The target is the receptor kinase-like protein Xa21 from Jatropha curcas.

Target sequence: MSNLRIAEYGLGSKVSTKGDIYSYGILLLEMITRKRPTDDMFKEGLNLRKFVESALPNEVSEVADPILLQEGGQSNDRIMIECLISILEIGISCSAELPTDRMDISDAAIEHCLIRDKLKDI

Starting minibinder sequence: DDDDDDDRDARVAELAARHARSAGEFLARVIRKRYPGDPDSAREWERRFERTARRFRRAIRRRRRRR

Folding the sequences together gives this model.
């Protein structure tokens, strides 16, 4: 049986960019926090997106995987924290509940470029 | 003239497309710190990111060539 790649076929004659952006946003949040959207702590109105959003920008250490914050080097900690915050903010913007509130794909690509420039000195 | 707005927007879009892979490589390094000696887990995340970046690239190309 051949494998079907549903995302490559799209729906109808259009490619669904808003669904792809949403999944990308969730992926970013999951990667940085090390928490699945289905984690047992997410109940009674709390979800991964709200968990992260309530901690930004001043409490990123409360939601990010601690191993990401322990790179060492005192001069690099501030740049790493700023990059983590930027990535999480992209994740939140991409995962907005309403598709029309989500980040446009061109803007998401620009944000990746800005993040890369910040990481260039690491 | 190196300040044309339309040309600048097009170059930013091209740079952003090239940098999508670099962001994926950065995040893949994050995973490898998290799972040292477990290349299968790191490779799974990297493949998910690469698939998403390829979908973004195709979607941008189709929007620019709608007709």
């Amino acid at each position: 049986m051949s494998n079907l790649r549903i995302a490559e076929y799209g729906l109808g004659s259009k490619v669904s960019t808003k669904g792809d952006i949403y999944s990308y946003g969730i992926l970013l949040l999951e990667m940085i926090t090390r928490k699945r959207p289905t984690d047992d702590m997410f109940k009674e109105g709390l979800n991964l997106r709200k968990f992260v959003e309530s901690a930004l920008p001043n409490e990123v250490s409360e939601v990010a995987d601690p191993i990401l914050l322990q790179e060492g080097g005192q001069s690099n900690d501030r740049i790493m924290i700023e990059c983590l915050i930027s990535i999480l903010e992209i994740g939140i913007s991409c995962s907005a509940e309403l598709p029309t509130d989500r980040m446009d794909i061109s803007d998401a690509a620009i944000e990746h470029c800005l993040i890369r420039d910040k990481l260039k000195d690491i | 003239d190196d300040d044309d707005d339309d040309d600048r927007d097009a170059r930013v879009a091209e740079l952003a497309a090239r940098h999508a892979r670099s962001a994926g490589e950065f995040l893949a390094r994050v995973i490898r710190k998290r799972y040292p000696g477990d290349p299968d887990s790191a490779r799974e995340w990297e493949r998910r990111f690469e698939r998403t970046a390829r979908r973004f690239r195709r979607a941008i190309r189709r929007r620019r060539r709608r007709r």

All structures and binding effects described here are computed predictions, not experimental measurements.

## Mutant 1: L27K, A59H

Binder Leu27, in helix 1, packs against target Met31, while binder Ala59, in helix 2, only grazes target Thr17. Replacing them with lysine and histidine gives a large predicted gain, and this mutant becomes the parent sequence.

The binder shifts its pose. Lys27 still packs against target Met31, but also hydrogen-bonds to its backbone and forms a salt bridge with target Asp65. His59 meets target Ser16 and hydrogen-bonds to target Asp20. Each helix probably acquires a polar anchor, although their contributions cannot be separated.

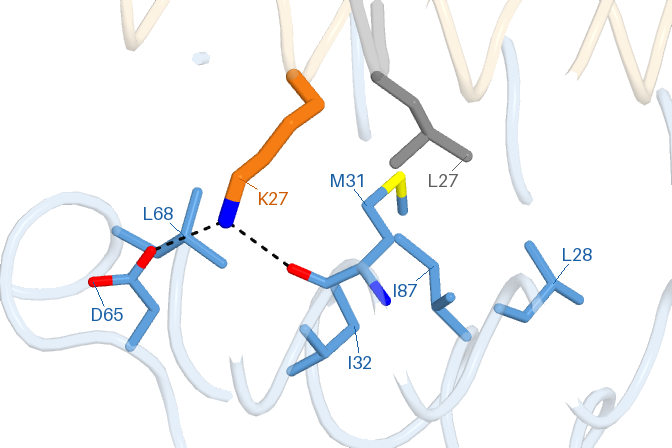
L27K near target Met31 and Asp65, with the old side chain gray, the new one orange and target residues blue. In every panel, a dashed line is a polar contact in that particular model; some don't hold up in repeat predictions, and the text doesn't count them.

## Mutant 2: R29E, W45Y, R62F

Binder Trp45, in helix 2, lies against target Glu30 and Met31. Binder Arg29 brushes target Leu119, and Arg62 has no steady partner. The mutant ranks far worse, with no reliable binding pose. Tyrosine may cover the target helix less fully than tryptophan, though the other substitutions could also contribute.

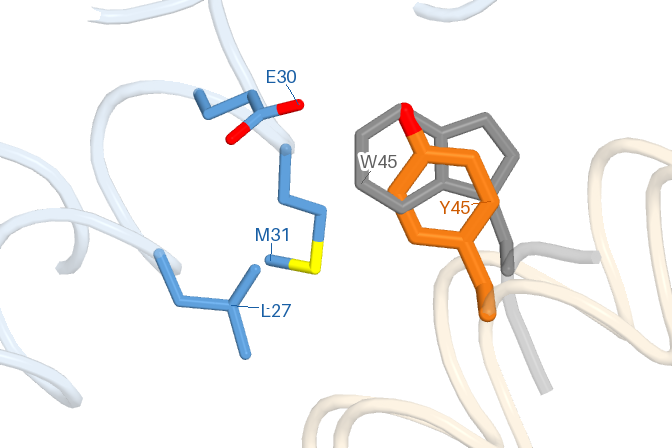
W45Y beside target Leu27, Glu30 and Met31.

## Mutant 3: H19Q, K27Y

Binder His19 packs against target Tyr24 and His112 and hydrogen-bonds to the former, while Lys27 pairs with target Asp65. Predicted affinity is much lower.

In a shifted pose, Gln19 touches target His112 and Cys113 but loses Tyr24. Tyr27 keeps the backbone hydrogen bond to target Met31 and reaches target Leu68, yet cannot form the salt bridge. The extra packing apparently fails to repay the lost polar interactions.

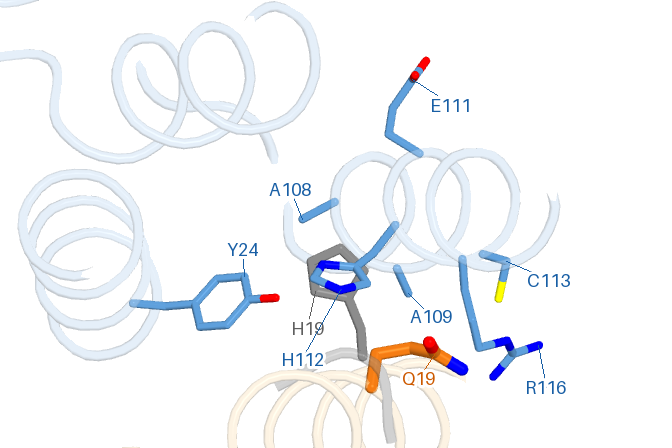
H19Q among target Tyr24, His112 and Cys113.

## Mutant 4: K33Y, H59Y

Binder Lys33 forms a salt bridge with target Glu71, and His59 hydrogen-bonds to target Asp20. With tyrosine at both positions, the modelled interface deteriorates sharply and the binder's placement becomes uncertain. Removing a charge pair while enlarging the ring beside Asp20 may disturb both helices at once.

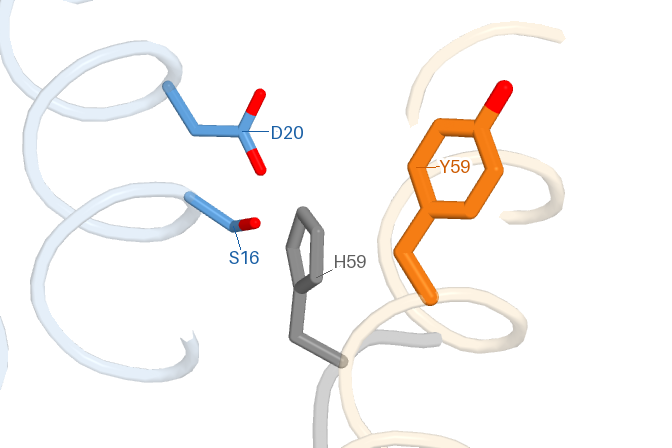
H59Y laid onto the parent's pose, beside target Ser16 and Asp20.

## Mutant 5: A23I, I31L, H59R

Binder Ala23 touches target Met31, Ile31 grazes target Ile67, and His59 sits against target Ser16 and Asp20. The combination is predicted to be strongly deleterious, and no dependable pose emerges. Arginine could in principle pair with Asp20, but may be too long to replace histidine here. Neither helix 1 substitution can be judged separately.

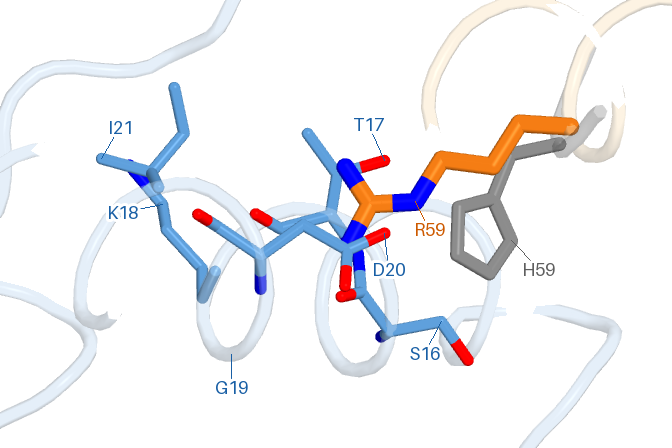
H59R superimposed on the parent's pose, near target Ser16, Thr17 and Asp20.

## Mutant 6: D9R, V12A, A23I

All three positions lie in helix 1. Binder Asp9 has no steady contact, Val12 packs against target Ile105 and Ser106, and Ala23 touches target Met31. This mutant ranks better and becomes the parent sequence.

Arg9 only brushes target Lys14, and Ala12 keeps valine's partners. Ile23 now reaches target Ile87 and His112, so better filling of a largely hydrophobic space is a plausible explanation. Because A23I also appears in mutant 5, that loss probably owes more to the accompanying substitutions.

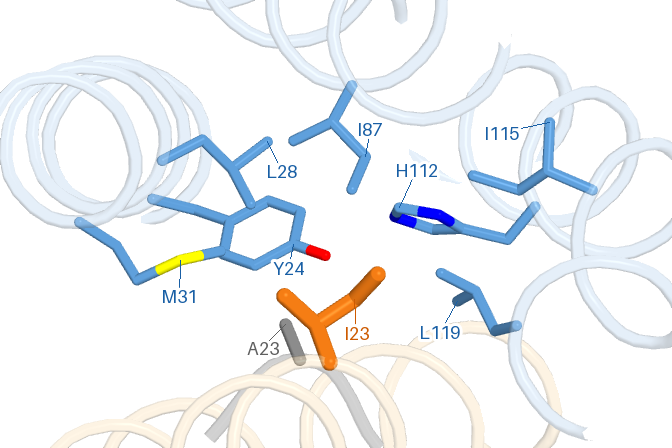
A23I among target Met31, Ile87 and His112.

## Mutant 7: F26L, K27V, F49R

Binder Phe26 contacts target Leu68, Met80, Leu119 and Ile122, and Lys27 pairs with target Asp65. In helix 2, Phe49 rests on target Tyr24, Leu27, Leu28 and Met31. The result is a large predicted loss, without a credible pose. Valine cannot form the salt bridge, and arginine brings charge to a hydrophobic patch, so either could be costly, as could the smaller Leu26.

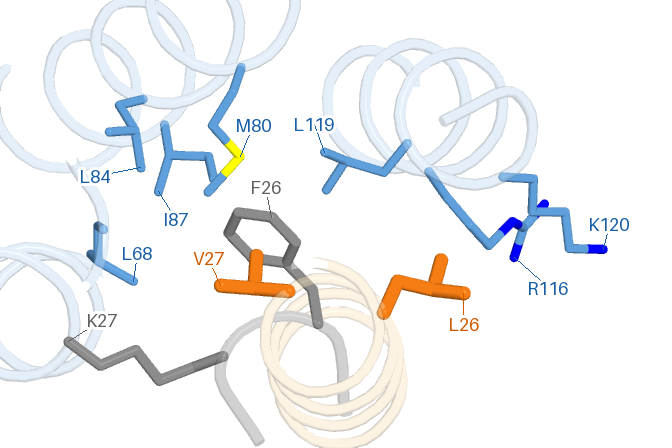
F26L and K27V, with target Leu68, Met80, Ile87 and Leu119.

## Mutant 8: R9G, F26L, H59Y

Binder Arg9 grazes target Lys14, Phe26 lies in the hydrophobic patch around target Leu119, and His59 contacts target Ser16, Thr17 and Asp20. Predicted affinity falls steeply.

The pose shifts, Gly9 has no steady contact, and Leu26 loses phenylalanine's partners, merely brushing target Ile87. Tyr59 still hydrogen-bonds to target Asp20, so that bond alone is insufficient. Poorer packing along helix 1 is a likely contributor.

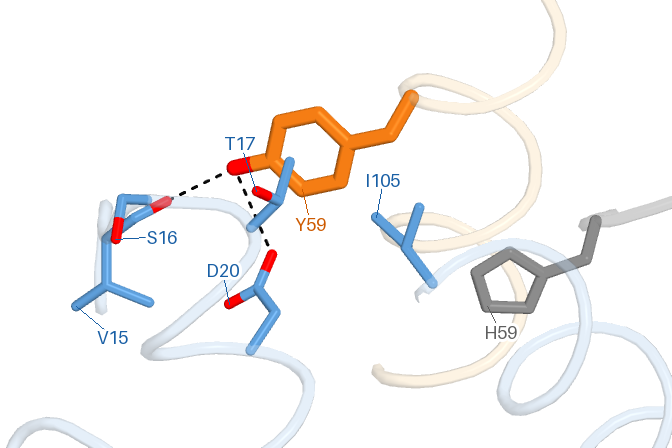
H59Y near target Thr17 and Asp20, with the old binder laid onto the new pose.

## Mutant 9: A20F, K27E

Binder Ala20 packs against target Tyr24, and Lys27 contacts target Met31 and Asp65. The modelled interface deteriorates greatly.

Phe20 adds contact with target Ile105, but the binder moves. Glu27 loses the salt bridge and the backbone hydrogen bond, bonding instead to target His112. Binder Phe26 leaves target Leu68 and Ile122, and binder Arg34 approaches the like-charged target Arg34. Repulsion between Glu27 and target Asp65, or bulk at position 20, could drive this rearrangement.

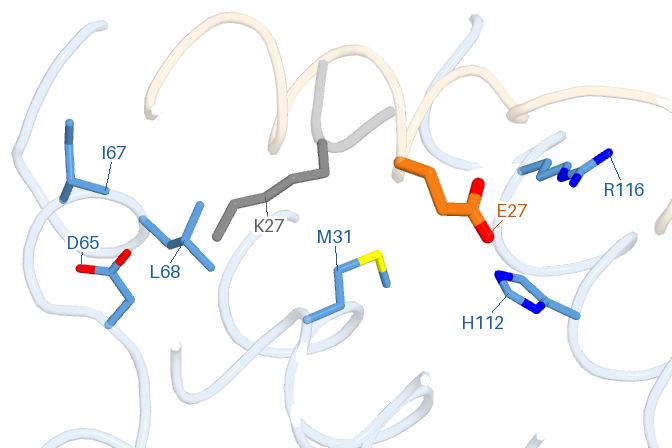
K27E with target Met31, Asp65 and His112.

## Mutant 10: F26Y, R34I, F56M

Binder Phe26 packs around target Leu119, Arg34 lies against target Ile67, and Phe56 spans target Asp20, Ile21, Tyr24 and Ile105. The mutant ranks far below the parent sequence, and its pose is unresolved. A hydroxyl may be unwelcome among the nonpolar neighbors of position 26, and methionine may not reproduce the broad contact of Phe56.

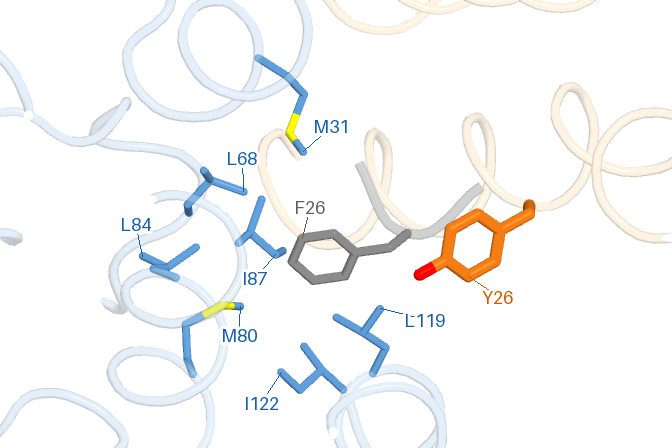
F26Y laid onto the parent's pose, among target Leu68, Met80, Leu119 and Ile122.

## Mutant 11: L15I, H19G, F26M

Binder Leu15 grazes target Ala109, His19 packs against target Ala109, His112 and Cys113, and Phe26 contacts target Leu68, Met80, Leu119 and Ile122. Together the substitutions are predicted to be beneficial, and they are carried into the parent sequence.

Ile15 packs more fully against target Ala109, Gly19 makes only glancing contacts, and Met26 retains target Leu119 and Ile122. Binder Ile23 exchanges target His112 for Ile115, while binder Arg34 gains a hydrogen bond to the backbone of target Gln70. Less bulk, with a flexible hydrophobic chain at position 26, may let helix 1 settle more comfortably.

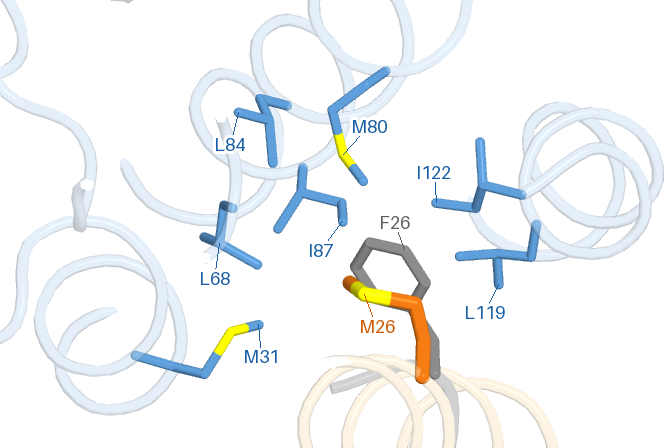
F26M among target Leu68, Met80, Leu119 and Ile122.

## Mutant 12: R29T, I31V, Y35S

Binder Arg29 brushes target Leu119 and Ile122, while Ile31 and the loop residue Tyr35 pack against target Ile67. Shortening all three is predicted to be neutral, and the parent sequence is retained. Thr29 has no steady partner, and Val31 and Ser35 only graze Ile67, suggesting that these contacts contribute little.

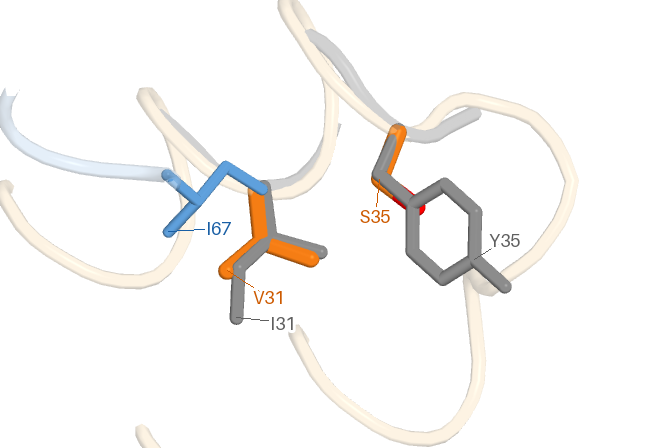
I31V and Y35S beside target Ile67.

## Mutant 13: R34N, R55N, R62I

Binder Arg34 hydrogen-bonds to the backbone of target Ile67, Leu68 and Gln70. Binder Arg55 packs against target Asp20, and Arg62 has no steady contact. Predicted affinity is essentially unchanged, so the parent sequence stays.

Asn34 touches target Ile67 and hydrogen-bonds to target Glu71, which also gains a salt bridge with binder Lys33. Asn55 still meets target Asp20, and Ile62 remains unengaged. The new polar contacts may offset those lost.

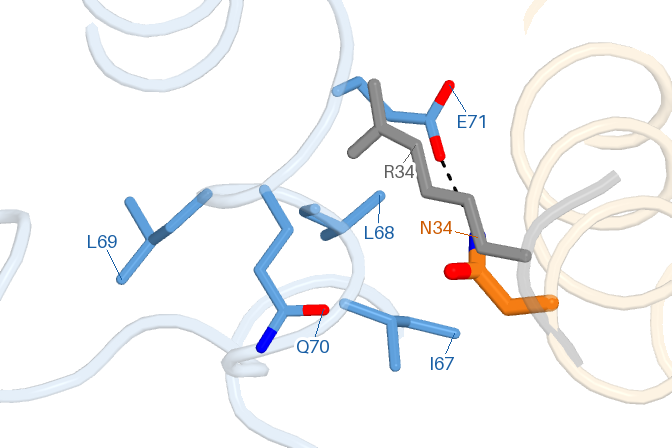
R34N near target Ile67, Leu68, Gln70 and Glu71.

## Mutant 14: A20Q, I31M, F49L

Binder Ala20 touches target Tyr24, Ile31 touches target Ile67, and Phe49 covers target Tyr24, Leu27, Leu28 and Met31. A large predicted loss follows, with no trustworthy pose. Leucine is hydrophobic but may be too small to replace the aromatic ring, while glutamine may crowd target Tyr24.

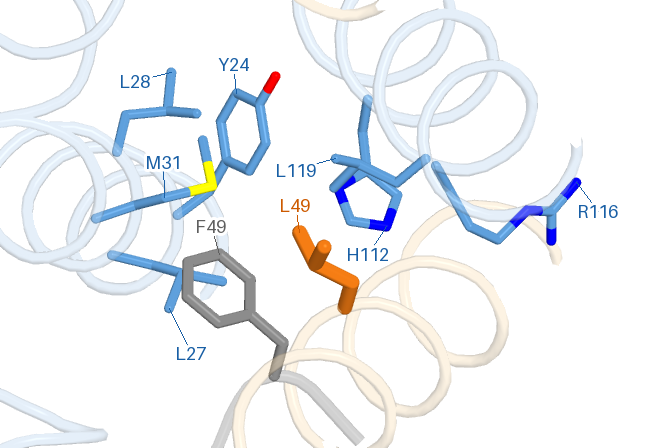
F49L with target Tyr24, Leu27, Leu28 and Met31.

## Mutant 15: F49Q, R66F

Binder Phe49 occupies the hydrophobic patch around target Leu28, whereas Arg66, near the binder's C-terminus, has no steady partner. The pair is predicted to be highly deleterious, leaving the pose uncertain. F49Q is the likelier cause, since it replaces a well-packed ring with a polar amide.

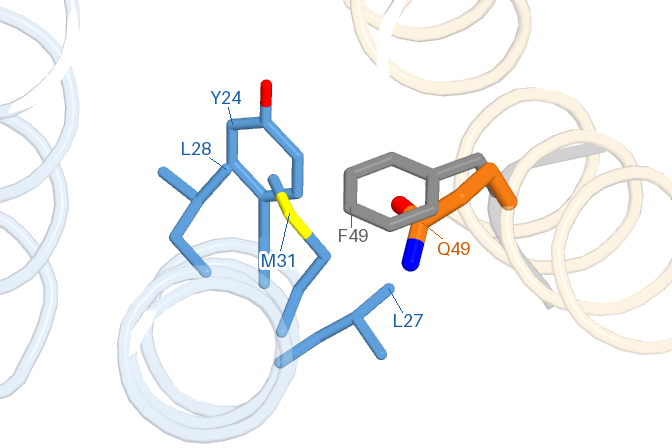
F49Q superimposed on the parent's pose, facing target Tyr24, Leu27, Leu28 and Met31.

## Mutant 16: V30Y, R55Y, H59L

Binder Val30 packs against target Ile67 and Leu68. Binder Arg55 and His59 both meet target Asp20, the histidine through a hydrogen bond. This mutant ranks much worse and adopts no convincing pose. Leucine cannot supply that side-chain bond, and tyrosine may overfill the space that valine occupies.

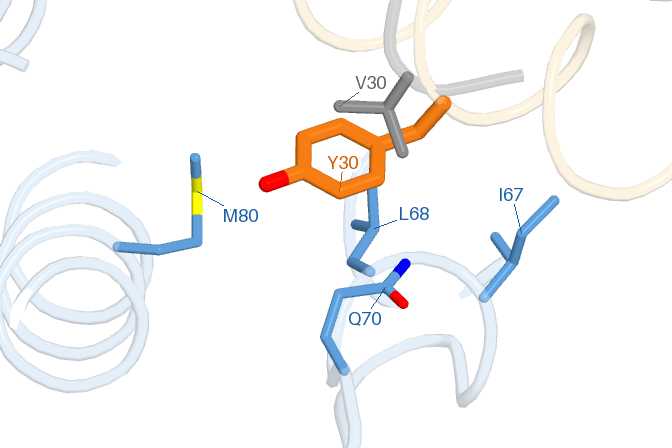
V30Y beside target Ile67 and Leu68.

## Mutant 17: M26Q, H59F

Binder Met26 lies against target Leu119 and Ile122, and His59 against target Ser16, Thr17 and Asp20. Predicted affinity is far lower, and the binder cannot be placed reliably. Both substitutions roughly preserve shape but plausibly mismatch the chemistry: glutamine is polar in a nonpolar site, and phenylalanine is nonpolar beside an aspartate.

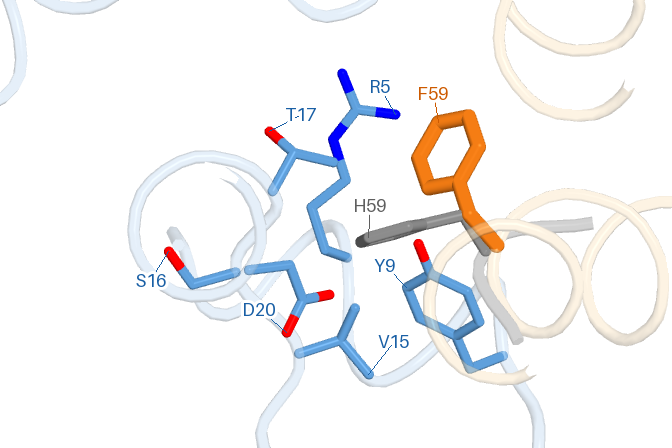
H59F near target Ser16, Thr17 and Asp20.

## Mutant 18: R48N, F49N, H59L

Binder Arg48 packs against target Leu27 and forms a salt bridge with target Glu30. Binder Phe49 covers the adjoining hydrophobic patch, and His59 hydrogen-bonds to target Asp20. The modelled interface deteriorates severely, with no well-defined pose. Helix 2 probably loses three kinds of support together: a charge pair, aromatic packing and a hydrogen bond.

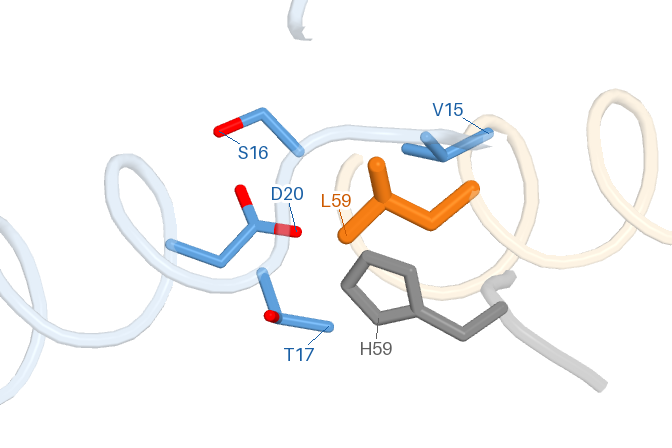
H59L laid onto the parent's pose, near target Ser16, Thr17 and Asp20.

## Mutant 19: A20E, I23W, M26L

Binder Ala20 touches target Tyr24, Ile23 fits among target Leu28, Ile87 and Ile115, and Met26 meets target Leu119 and Ile122. The predicted loss is large, and the pose is again uncertain. Tryptophan may be too bulky for the space isoleucine fills, although larger residues at position 20 and leucine at 26 also appear in earlier losses.

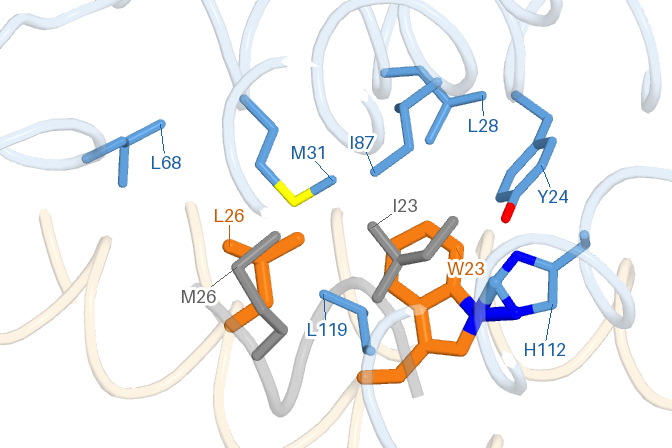
I23W and M26L among target Leu28, Ile87 and Leu119.

## What the predictions favor

The best design is mutant 11, which ranks far better than the starting binder and has a confidently modelled interface. It carries D9R, V12A, L15I, H19G, A23I, F26M, L27K and A59H.

Final sequence: DDDDDDDRRARAAEIAARGARSIGEMKARVIRKRYPGDPDSAREWERRFERTARRFRRHIRRRRRRR

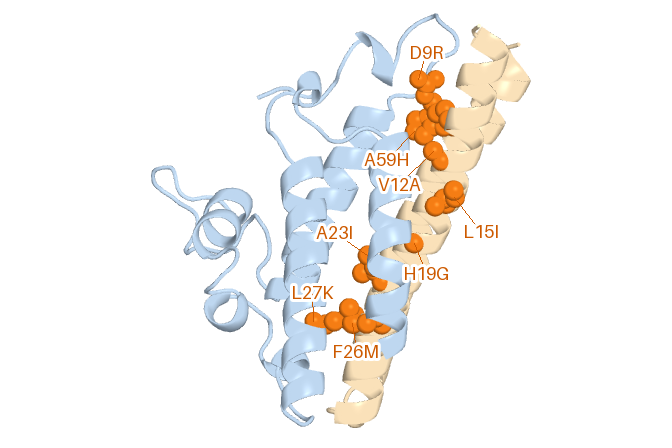
The final complex, with the target pale blue, the binder pale orange and side chains that differ from the start as orange spheres.

Because every mutant combines substitutions, the preferences at individual positions remain inferences. The predictions favor two helices with hydrophobic contact faces, each secured by a polar anchor. The anchors are binder Lys27, which engages target Asp65 and the Met31 backbone, and binder His59, beside target Asp20. Every mutant that replaces either ranks far worse.

On helix 1, the favored side chains are modest in size: alanine at 20 against target Tyr24, isoleucine at 23 among target Leu28, Ile87 and Ile115, methionine at 26 against target Leu119 and Ile122, and valine at 30 against target Ile67 and Leu68. On helix 2, the predictions favor keeping the aromatic Trp45, Phe49 and Phe56 along the target helix from Asp20 to Met31, with binder Arg48 paired to target Glu30.

Binder positions 29, 31, 34, 35, 55 and 62 accept some substitutions with little predicted change. The changes to avoid are added bulk at 20 or 30, tryptophan at 23, leucine or polar groups at 26, nonaromatic residues at 49, and loss of either polar anchor.